Mutating a nanobody against an Ecp2 effector domain

The target is an Ecp2 effector protein domain-containing protein from Xylariales.

Target sequence: MRFVVSTLPAIALFSKLAIAQDDQWGIWFFSDGCHDTNGYSGTPGDKDKVLTCMPAQTSDPDGNEVPGPYTNIVTSNFESLGMKATLWNDTVCRELITTIDTDGCQVVPANNQIQAFNIGPK

Starting nanobody, numbered sequentially along the chain: QVQLVESGGGLVQAGGSLRLSCAASGSISRFLLMGWYRQAPGKERELVAAINIVIDETYYADSVKGRFTISRDNAKNTVYLQMNSLKPEDTAVYYCAANLLFRPGTYWGQGTQVTVSS

This is the structural model for those sequences.
């Protein structure tokens, strides 16, 4: 490596390094719209991470688990990383709600509650 | 490792305006949500306004729609609450809240008192 590494690759690298989440997808669960700041937790991963039948959960401001219902989710970087989430209406992943492979705020279909989820490639 | 510092509270006449600020400090922080809650004596804390930064959406409680505006300075990790047409029922301690992208839990400021006299 020379002292003068190409400024063009360095500039592109700086933009990528400033946004560590660009290489990570995220999913967040909410009980009332995608804006409730009272408590939640998110799950990150890269394009190779696979999660199977994980419990959906969020936390109140004190860190205590807040049980559902979870009717909204936010997904990020699913489209760019080729990810899919599978949402289950039960904790043993037998009752499918839907799959999600797009980004943004989504509301699950009526009469469903997100209890568990999978993450994997599309 | 995140500290939230509110400012801009005070005493104001009904119909007046105040602007609250909440600055996040500490290590590098990337936020999912930032917002304002309030709590009046004898009442539960309620969400007033919020920004979901990942989806760039704002939310307002019905009681403040059209009167309050939440905004964010992207460069400074600072959120603002512009409060117009203030009413005595807006009297409360206002709390800034923030949630990081990938760390569980909510960070809270210490609160700033807003008092609206009739």
């Amino acid at each position: 490596m020379r002292f003068v590494v190409s400024t063009l690759p360095a500039i592109a690298l700086f933009s990528k390094l400033a946004i560590a989440q660009d290489d990570q997808w995220g999913i967040w669960f909410f009980s009332d719209g995608c804006h409730d700041t009272n408590g939640y937790s998110g799950t990150p991963g890269d394009k190779d991470k696979v999660l199977t039948c994980m419990p959906a959960q969020t936390s109140d401001p004190d860190g205590n688990e807040v049980p559902g219902p979870y009717t909204n989710i936010v997904t990020s970087n699913f489209e760019s990383l080729g990810m899919k989430a599978t949402l289950w209406n039960d904790t043993v992943c037998r009752e499918l709600i839907t799959t999600i492979d797009t980004d943004g705020c989504q509301v699950v279909p009526a009469n469903n509650q997100i209890q568990a989820f999978n993450i994997g490639p599309k | 490792q995140v500290q939230l510092v509110e400012s801009g509270g005070g005493l104001v006449q009904a119909g007046g305006s105040l602007r609250l600020s909440c600055a996040a400090s500490g290590s590098i922080s990337r936020f999912l949500l930032m917002g304002w809650y309030r709590q009046a004596p004898g009442k539960e804390r309620e969400l007033v306004a919020a920004i979901n930064i990942v989806i760039d959406e704002t939310y307002y409680a019905d009681s403040v729609k059209g009167r309050f505006t939440i905004s964010r300075d992207n460069a400074k990790n600072t959120v603002y609450l512009q409060m117009n047409s203030l009413k005595p029922e807006d009297t409360a301690v206002y709390y800034c809240a923030a949630n990081l992208l990938f760390r569980p839990g909510t960070y809270w400021g210490q609160g700033t008192q807003v008092t609206v006299s009739s």

All structures and binding effects described here are computed predictions, and none is an experimental measurement.

Round 1. Following Asn99→Ser, the target is predicted to be bound far worse than by the reference, the best design so far and at this point the starting nanobody. Asn99, in the binder's CDR3, only grazes Thr37 in a target loop. With serine, the model cannot place the binder reliably. The amide may matter more than its light contact suggests.

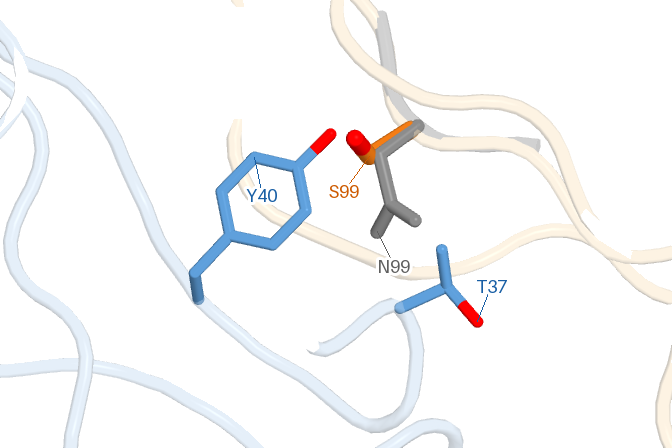
Binder mutation Asn99→Ser laid onto the reference's pose, with the old side chain in gray, the new one in orange and target residues Thr37 and Tyr40 in blue. In every panel, a dashed line is a polar contact in that particular model; a bond that most other predictions lack is treated as absent in the text.

Round 2. Predicted binding under Asn99→Ala is severely impaired. Alanine removes the polar group beside the target's Thr37, and again no dependable complex emerges. Two smaller residues have now fared badly, which suggests that this position needs asparagine's reach or its hydrogen-bonding ability.

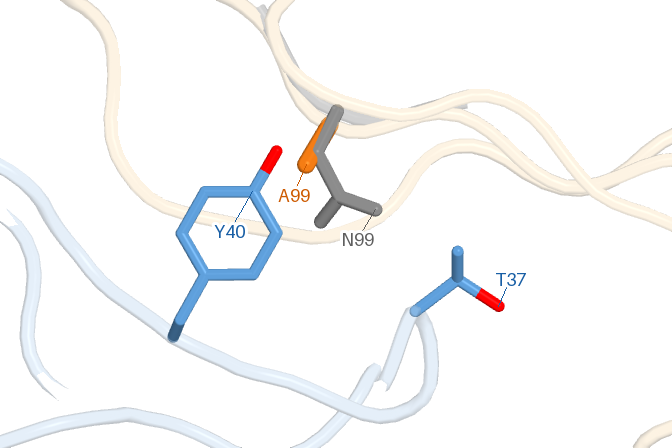
Binder mutation Asn99→Ala laid onto the reference's pose, near target Thr37 and Tyr40.

Round 3. The Leu33→Glu variant looks like a much worse binder than the reference in the model. Leu33, in CDR1, rests against the target's His35, while the glutamate variant has no well-defined placement. A carboxylate is costly to bury, and the target's nearby Asp36 may repel it.

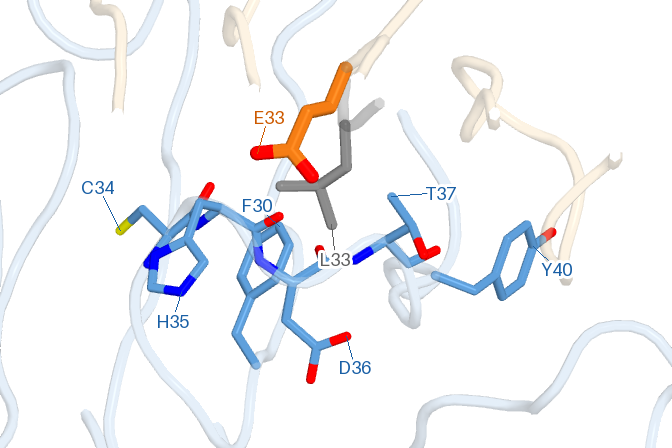
Binder mutation Leu33→Glu with target Phe30 and the stretch from Cys34 to Thr37.

Round 4. The Leu33→Val variant's modelled grip on the target is tighter than before. Where leucine lies against the target's His35, valine reaches Phe30 and Thr37 as well, and binder Asn99 gains a hydrogen bond to the Thr37 backbone. A shorter nonpolar side chain probably lets this target loop settle closer. The Val33 design becomes the reference.

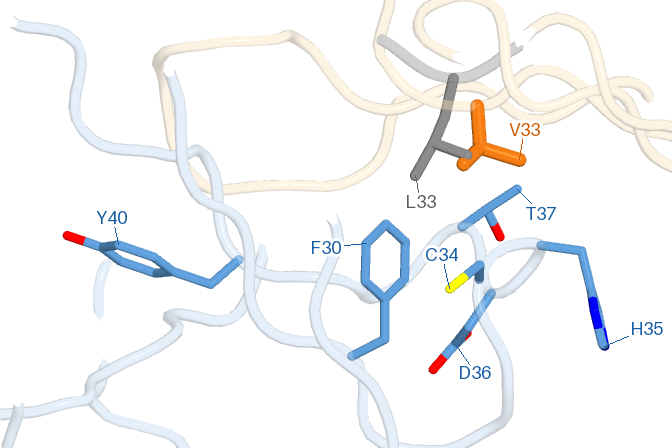
Binder mutation Leu33→Val with target Phe30, His35, Thr37 and their neighbors.

Round 5. The expected consequence of Leu32→Ile is greatly weakened binding. Leu32, in CDR1, sits against Trp28 and Phe30, two aromatic residues on a target strand. Isoleucine is equally large and similarly nonpolar, yet in this background the model finds no convincing way to dock the variant. The contacts do not explain why.

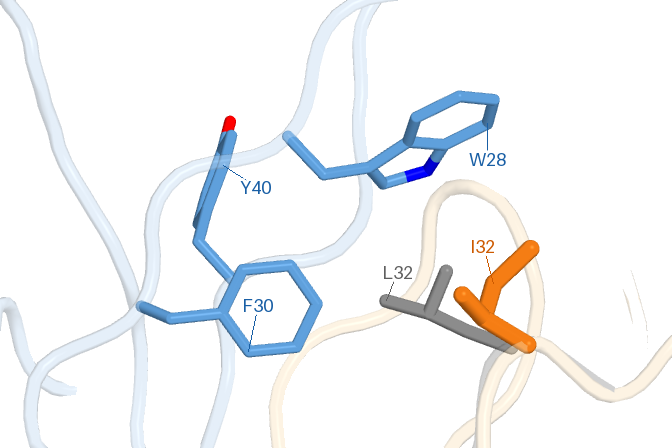
Binder mutation Leu32→Ile laid onto the reference's pose, near target Trp28, Phe30 and Tyr40.

Round 6. The Leu101→Lys variant is predicted to engage the target more strongly than the reference does. Both versions of this CDR3 residue lean on the target's Trp28 and use their backbone to hydrogen-bond with Trp28 and Gly42. Lysine's carbon chain can presumably stand in for leucine while its charged tip stays in water.

The contacts that change lie elsewhere. Binder Asn99 moves its hydrogen bond from the backbone of target Thr37 to that of Asp36, and binder Thr106 gains one to the backbone of target Gly39. The benefit may therefore come from a small resettling of CDR3. The reference now carries Val33 and Lys101.

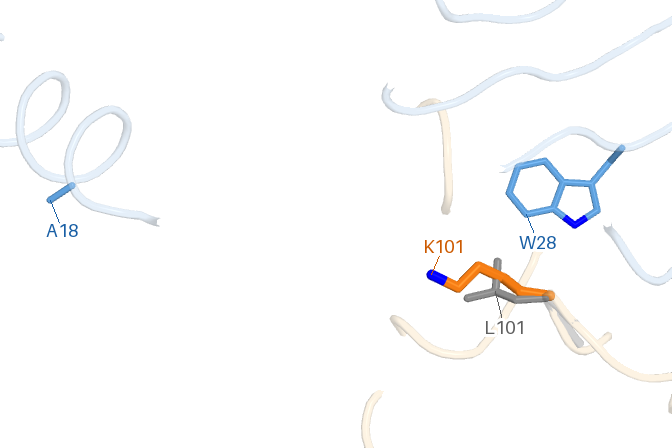
Binder mutation Leu101→Lys with target Ala18 and Trp28.

Round 7. After Tyr59→Ser, the target is expected to be bound worse than by the reference. Tyr59, in CDR2, lies against the target's His35, and serine still touches it. A small hydroxyl side chain offers much less surface than an aromatic ring, which plausibly accounts for the loss.

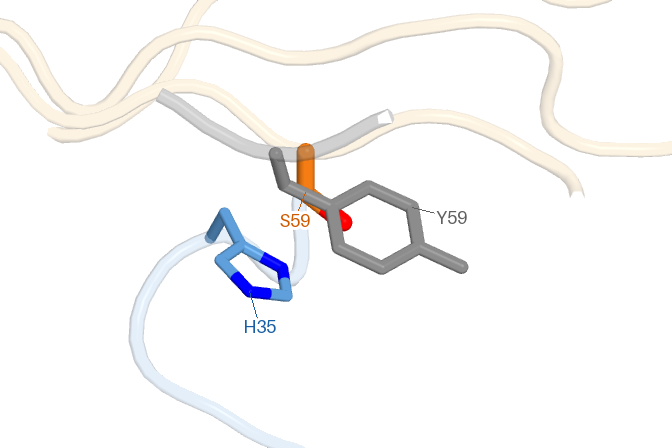
Binder mutation Tyr59→Ser beside target His35.

Round 8. Computed binding under Glu57→Trp is badly impaired. Glu57, also in CDR2, only brushes the target's Cys105. Tryptophan could in principle enlarge that contact, but the variant's position on the target becomes uncertain. The bulky ring may not fit, or the glutamate may help in a way its contacts do not show.

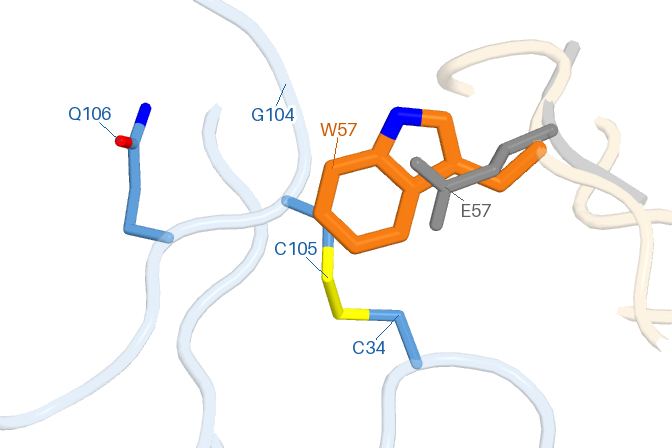
Binder mutation Glu57→Trp laid onto the reference's pose, near target Cys34, Gly104, Cys105 and Gln106.

Round 9. The model makes the Val54→Tyr variant a far worse binder than the reference. Val54, in CDR2, meets the target's Trp28, and with tyrosine there is no trustworthy arrangement of the two proteins. The space between Trp28 and the strand carrying the target's Val74 and Ser76 probably suits a compact side chain better than a long aromatic one.

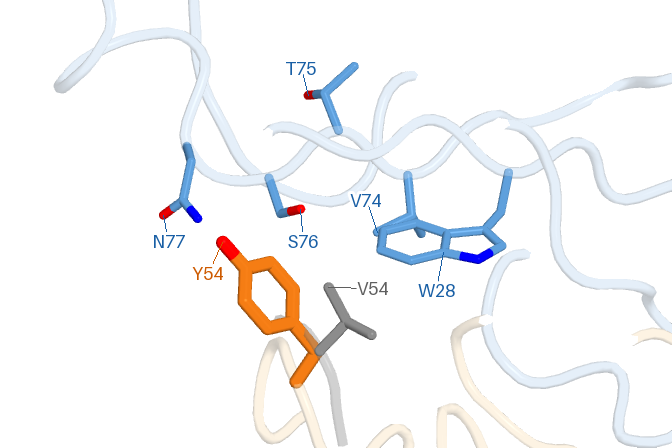
Binder mutation Val54→Tyr with target Trp28 and the stretch from Val74 to Asn77.

Round 10. The Tyr59→Asn variant's predicted grip is much looser than before. Asparagine keeps the contact with the target's His35 and adds a hydrogen bond to it, while binder Phe102 picks up target Gly26, so the contacts alone do not account for the drop. Taken with the serine result, it suggests that His35 is better served by a broad ring than by a small polar partner.

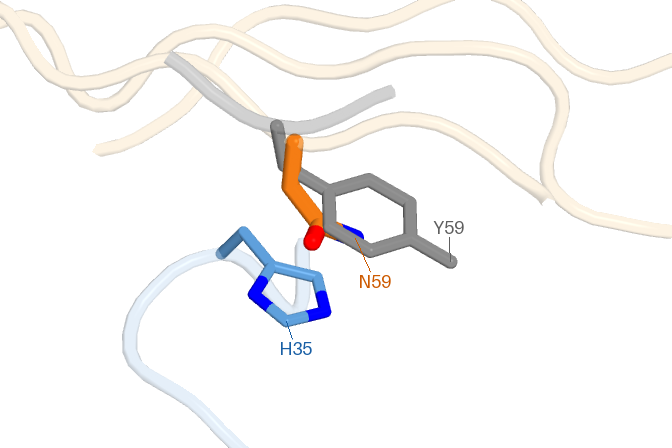
Binder mutation Tyr59→Asn beside target His35.

Round 11. The computed consequence of Asn99→Leu is sharply weakened binding. In the reference, Asn99 touches the target's Thr37 and hydrogen-bonds to the Asp36 backbone. Leucine touches Thr37 and Tyr40 but cannot make that bond, and the binder shifts. Binder Val33 loses target Phe30 and Asp36, and binder Thr106 loses its bond to target Gly39. Since leucine is close to asparagine in size, the missing amide is the likely cause.

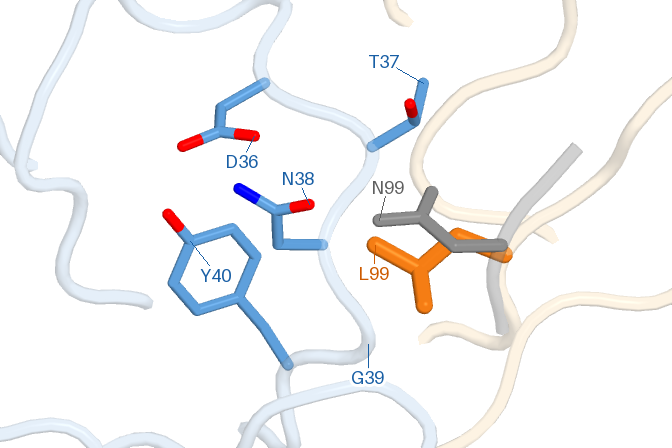
Binder mutation Asn99→Leu against the target stretch from Asp36 to Tyr40.

Round 12. The Ile55→Asn variant is modelled as engaging the target far less strongly than the reference does. Ile55, in CDR2, covers a largely nonpolar patch formed by the target's Val74, Gly104 and Cys105. With asparagine, the model settles on no reliable binding mode. An amide would probably give up water here and gain little in return.

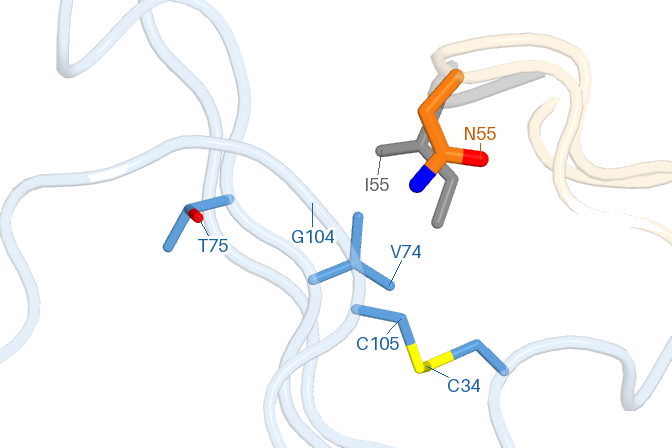
Binder mutation Ile55→Asn laid onto the reference's pose, near target Val74, Gly104 and Cys105.

Round 13. Following Asn99→Ile, the target is predicted to be bound much worse than by the reference. Isoleucine stays against the target's Thr37 but forfeits the hydrogen bond to Asp36. Binder Val33 also loses Asp36, and the bonds from binder Lys101 to target Gly42 and from binder Thr106 to target Gly39 disappear. All four replacements for Asn99 do badly, so its amide seems to help align CDR3 with the target.

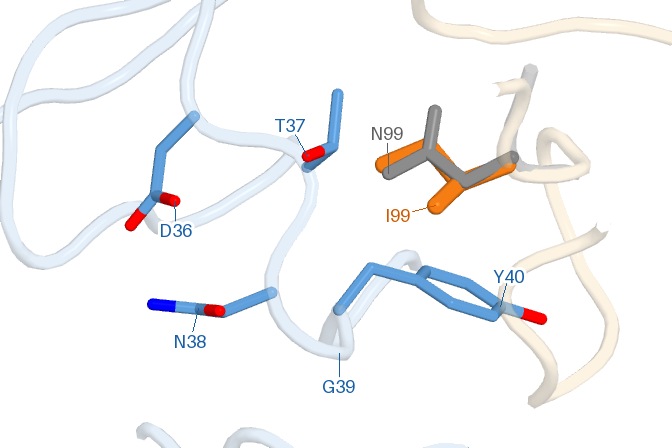
Binder mutation Asn99→Ile against the target stretch from Asp36 to Tyr40.

Round 14. Predicted binding under Leu32→Ile, now made alongside Lys101, is improved. Isoleucine keeps leucine's contacts with the target's Trp28 and Phe30 and adds Tyr40. That tyrosine also gains a contact with binder Asn99 and a hydrogen bond with the backbone of binder Leu100. In exchange, binder Val33 and Asn99 lose their contact and bond with target Asp36, and framework Tyr37 loses its bond to target Thr37.

Drawing Tyr40 into the interface appears to outweigh those losses. The same mutation fares very badly in round 5, where the only difference is Leu101, so its predicted value depends on the background. The reference now carries Ile32, Val33 and Lys101.

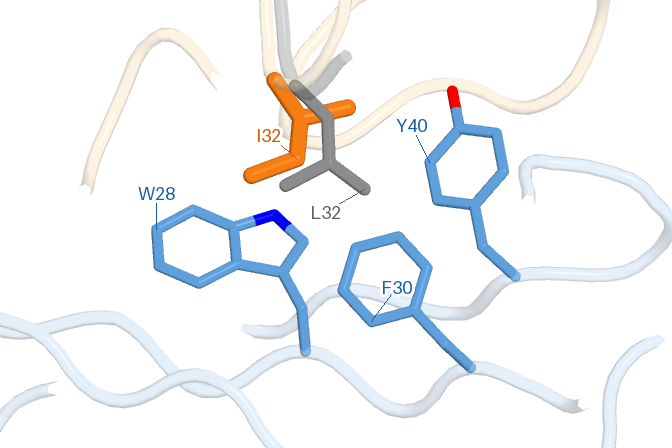
Binder mutation Leu32→Ile with target Trp28, Phe30 and Tyr40.

Round 15. In the model, the Ile32→Trp variant looks like a far worse binder than the reference. Ile32 nestles among the target's Trp28, Phe30 and Tyr40, whereas the tryptophan variant cannot be positioned with any certainty. A site already lined by three aromatic residues probably lacks room for another large ring.

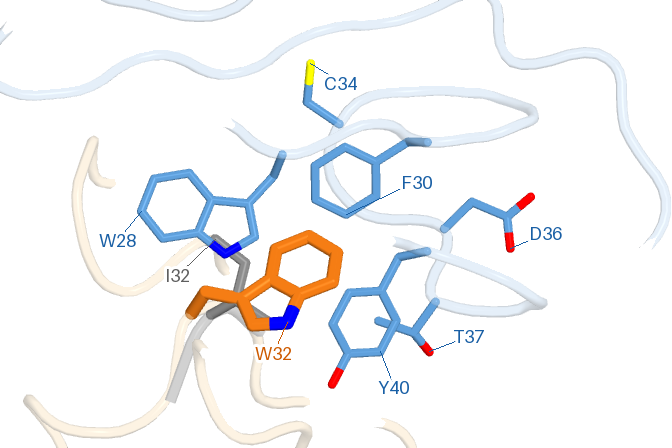
Binder mutation Ile32→Trp laid onto the reference's pose, with target Trp28, Phe30, Tyr40 and their neighbors.

Round 16. The Phe102→Val variant's computed grip is far looser than before. Phe102, in CDR3, spans the target's Trp28 and the strand residues Gly42, Thr43 and Pro44. Valine retains only a glancing contact with Pro44. Nonpolar character alone is apparently insufficient, and the surface seems to need the reach and flat face of a ring.

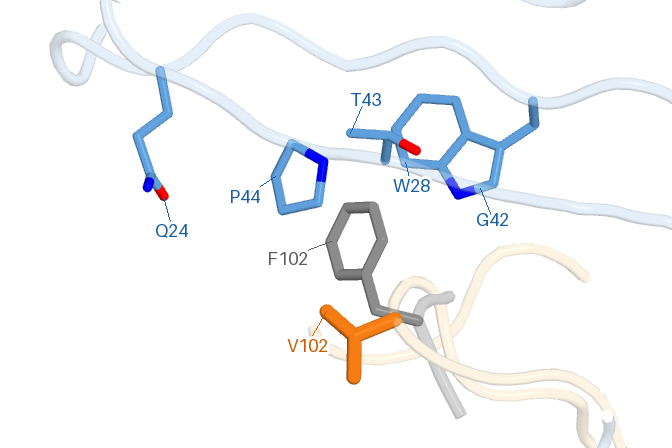
Binder mutation Phe102→Val with target Gln24, Trp28, Gly42, Thr43 and Pro44.

Round 17. The predicted consequence of Gly105→Leu is essentially preserved binding. The binder's Gly105, in CDR3, skims the target's Tyr40, while leucine lies against the target's Pro61. This position seems to have room for a side chain, but the new contact brings no clear benefit, and the reference keeps its glycine.

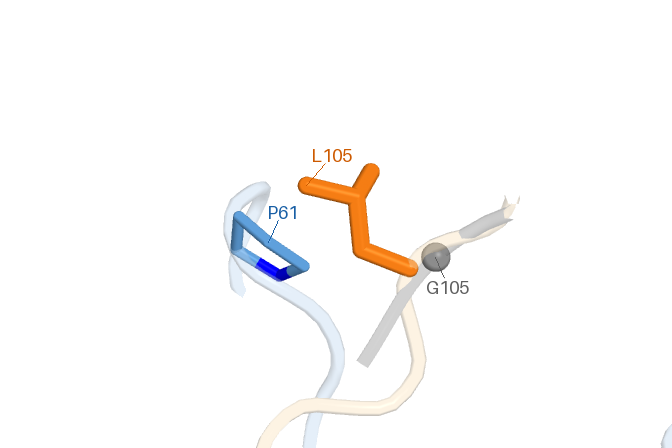
Binder mutation Gly105→Leu beside target Pro61.

Round 18. The Ile55→Phe variant is expected to engage the target much less strongly than the reference does. Phenylalanine keeps isoleucine's contacts with the target's Val74 and Gly104 but loses Cys105. With the asparagine result, this suggests that the patch selects for shape as well as nonpolar character, and that a branched aliphatic side chain fits best of those tried.

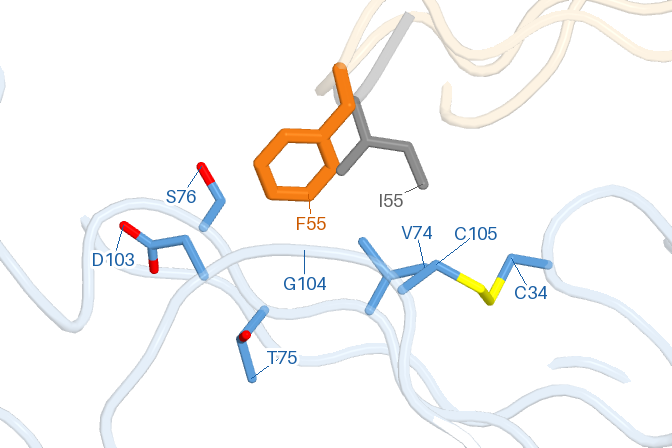
Binder mutation Ile55→Phe with target Val74, Gly104, Cys105 and their neighbors.

The best design overall is the reference from round 14, which combines Leu32→Ile, Leu33→Val and Leu101→Lys. It is predicted to bind far better than the starting nanobody, and the model is confident of its interface.

Final sequence: QVQLVESGGGLVQAGGSLRLSCAASGSISRFIVMGWYRQAPGKERELVAAINIVIDETYYADSVKGRFTISRDNAKNTVYLQMNSLKPEDTAVYYCAANLKFRPGTYWGQGTQVTVSS

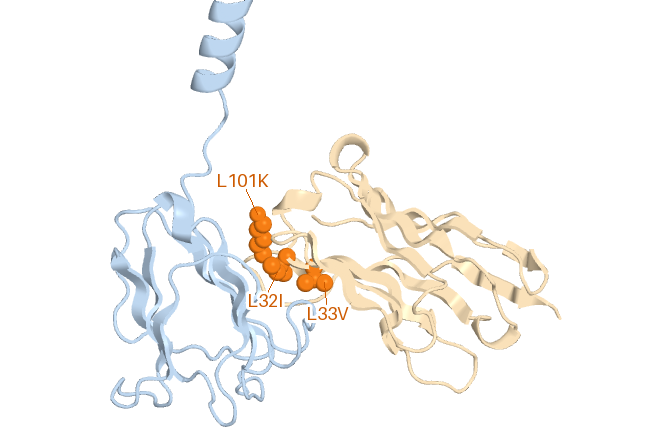
The final complex, with the target in pale blue, the binder in pale orange and the side chains that differ from the start as orange spheres.

Against this target, the predictions favor a binder that closely surrounds Trp28 and its aromatic neighbors. Binder Ile32 fits among Trp28, Phe30 and Tyr40, though it is favored only with Lys101 present. Compact Val54 and the chain of Lys101 also meet Trp28, and the ring of Phe102 bridges from it to the target's Gly42, Thr43 and Pro44. Beside this cluster, branched, nonpolar Ile55 covers the target's Val74, Gly104 and Cys105.

Along the target's loop from Cys34 to Tyr40, the predictions favor a small nonpolar residue at binder position 33, an aromatic ring at 59 against His35, and asparagine at 99, which in the final design hydrogen-bonds to Thr37. Binder Asn52 bonds to the backbone of target Cys34, and the backbones of binder Leu100 and Arg103 bond to target Tyr40, although those three binder positions remain untested.

The predictions disfavor large aromatics at binder positions 32, 54, 55 and 57, glutamate at 33, asparagine at 55, small replacements for Tyr59 or Phe102, and every tested substitute for Asn99. They reward modest changes that improve the existing fit, and an added contact or hydrogen bond does not by itself mean better predicted binding.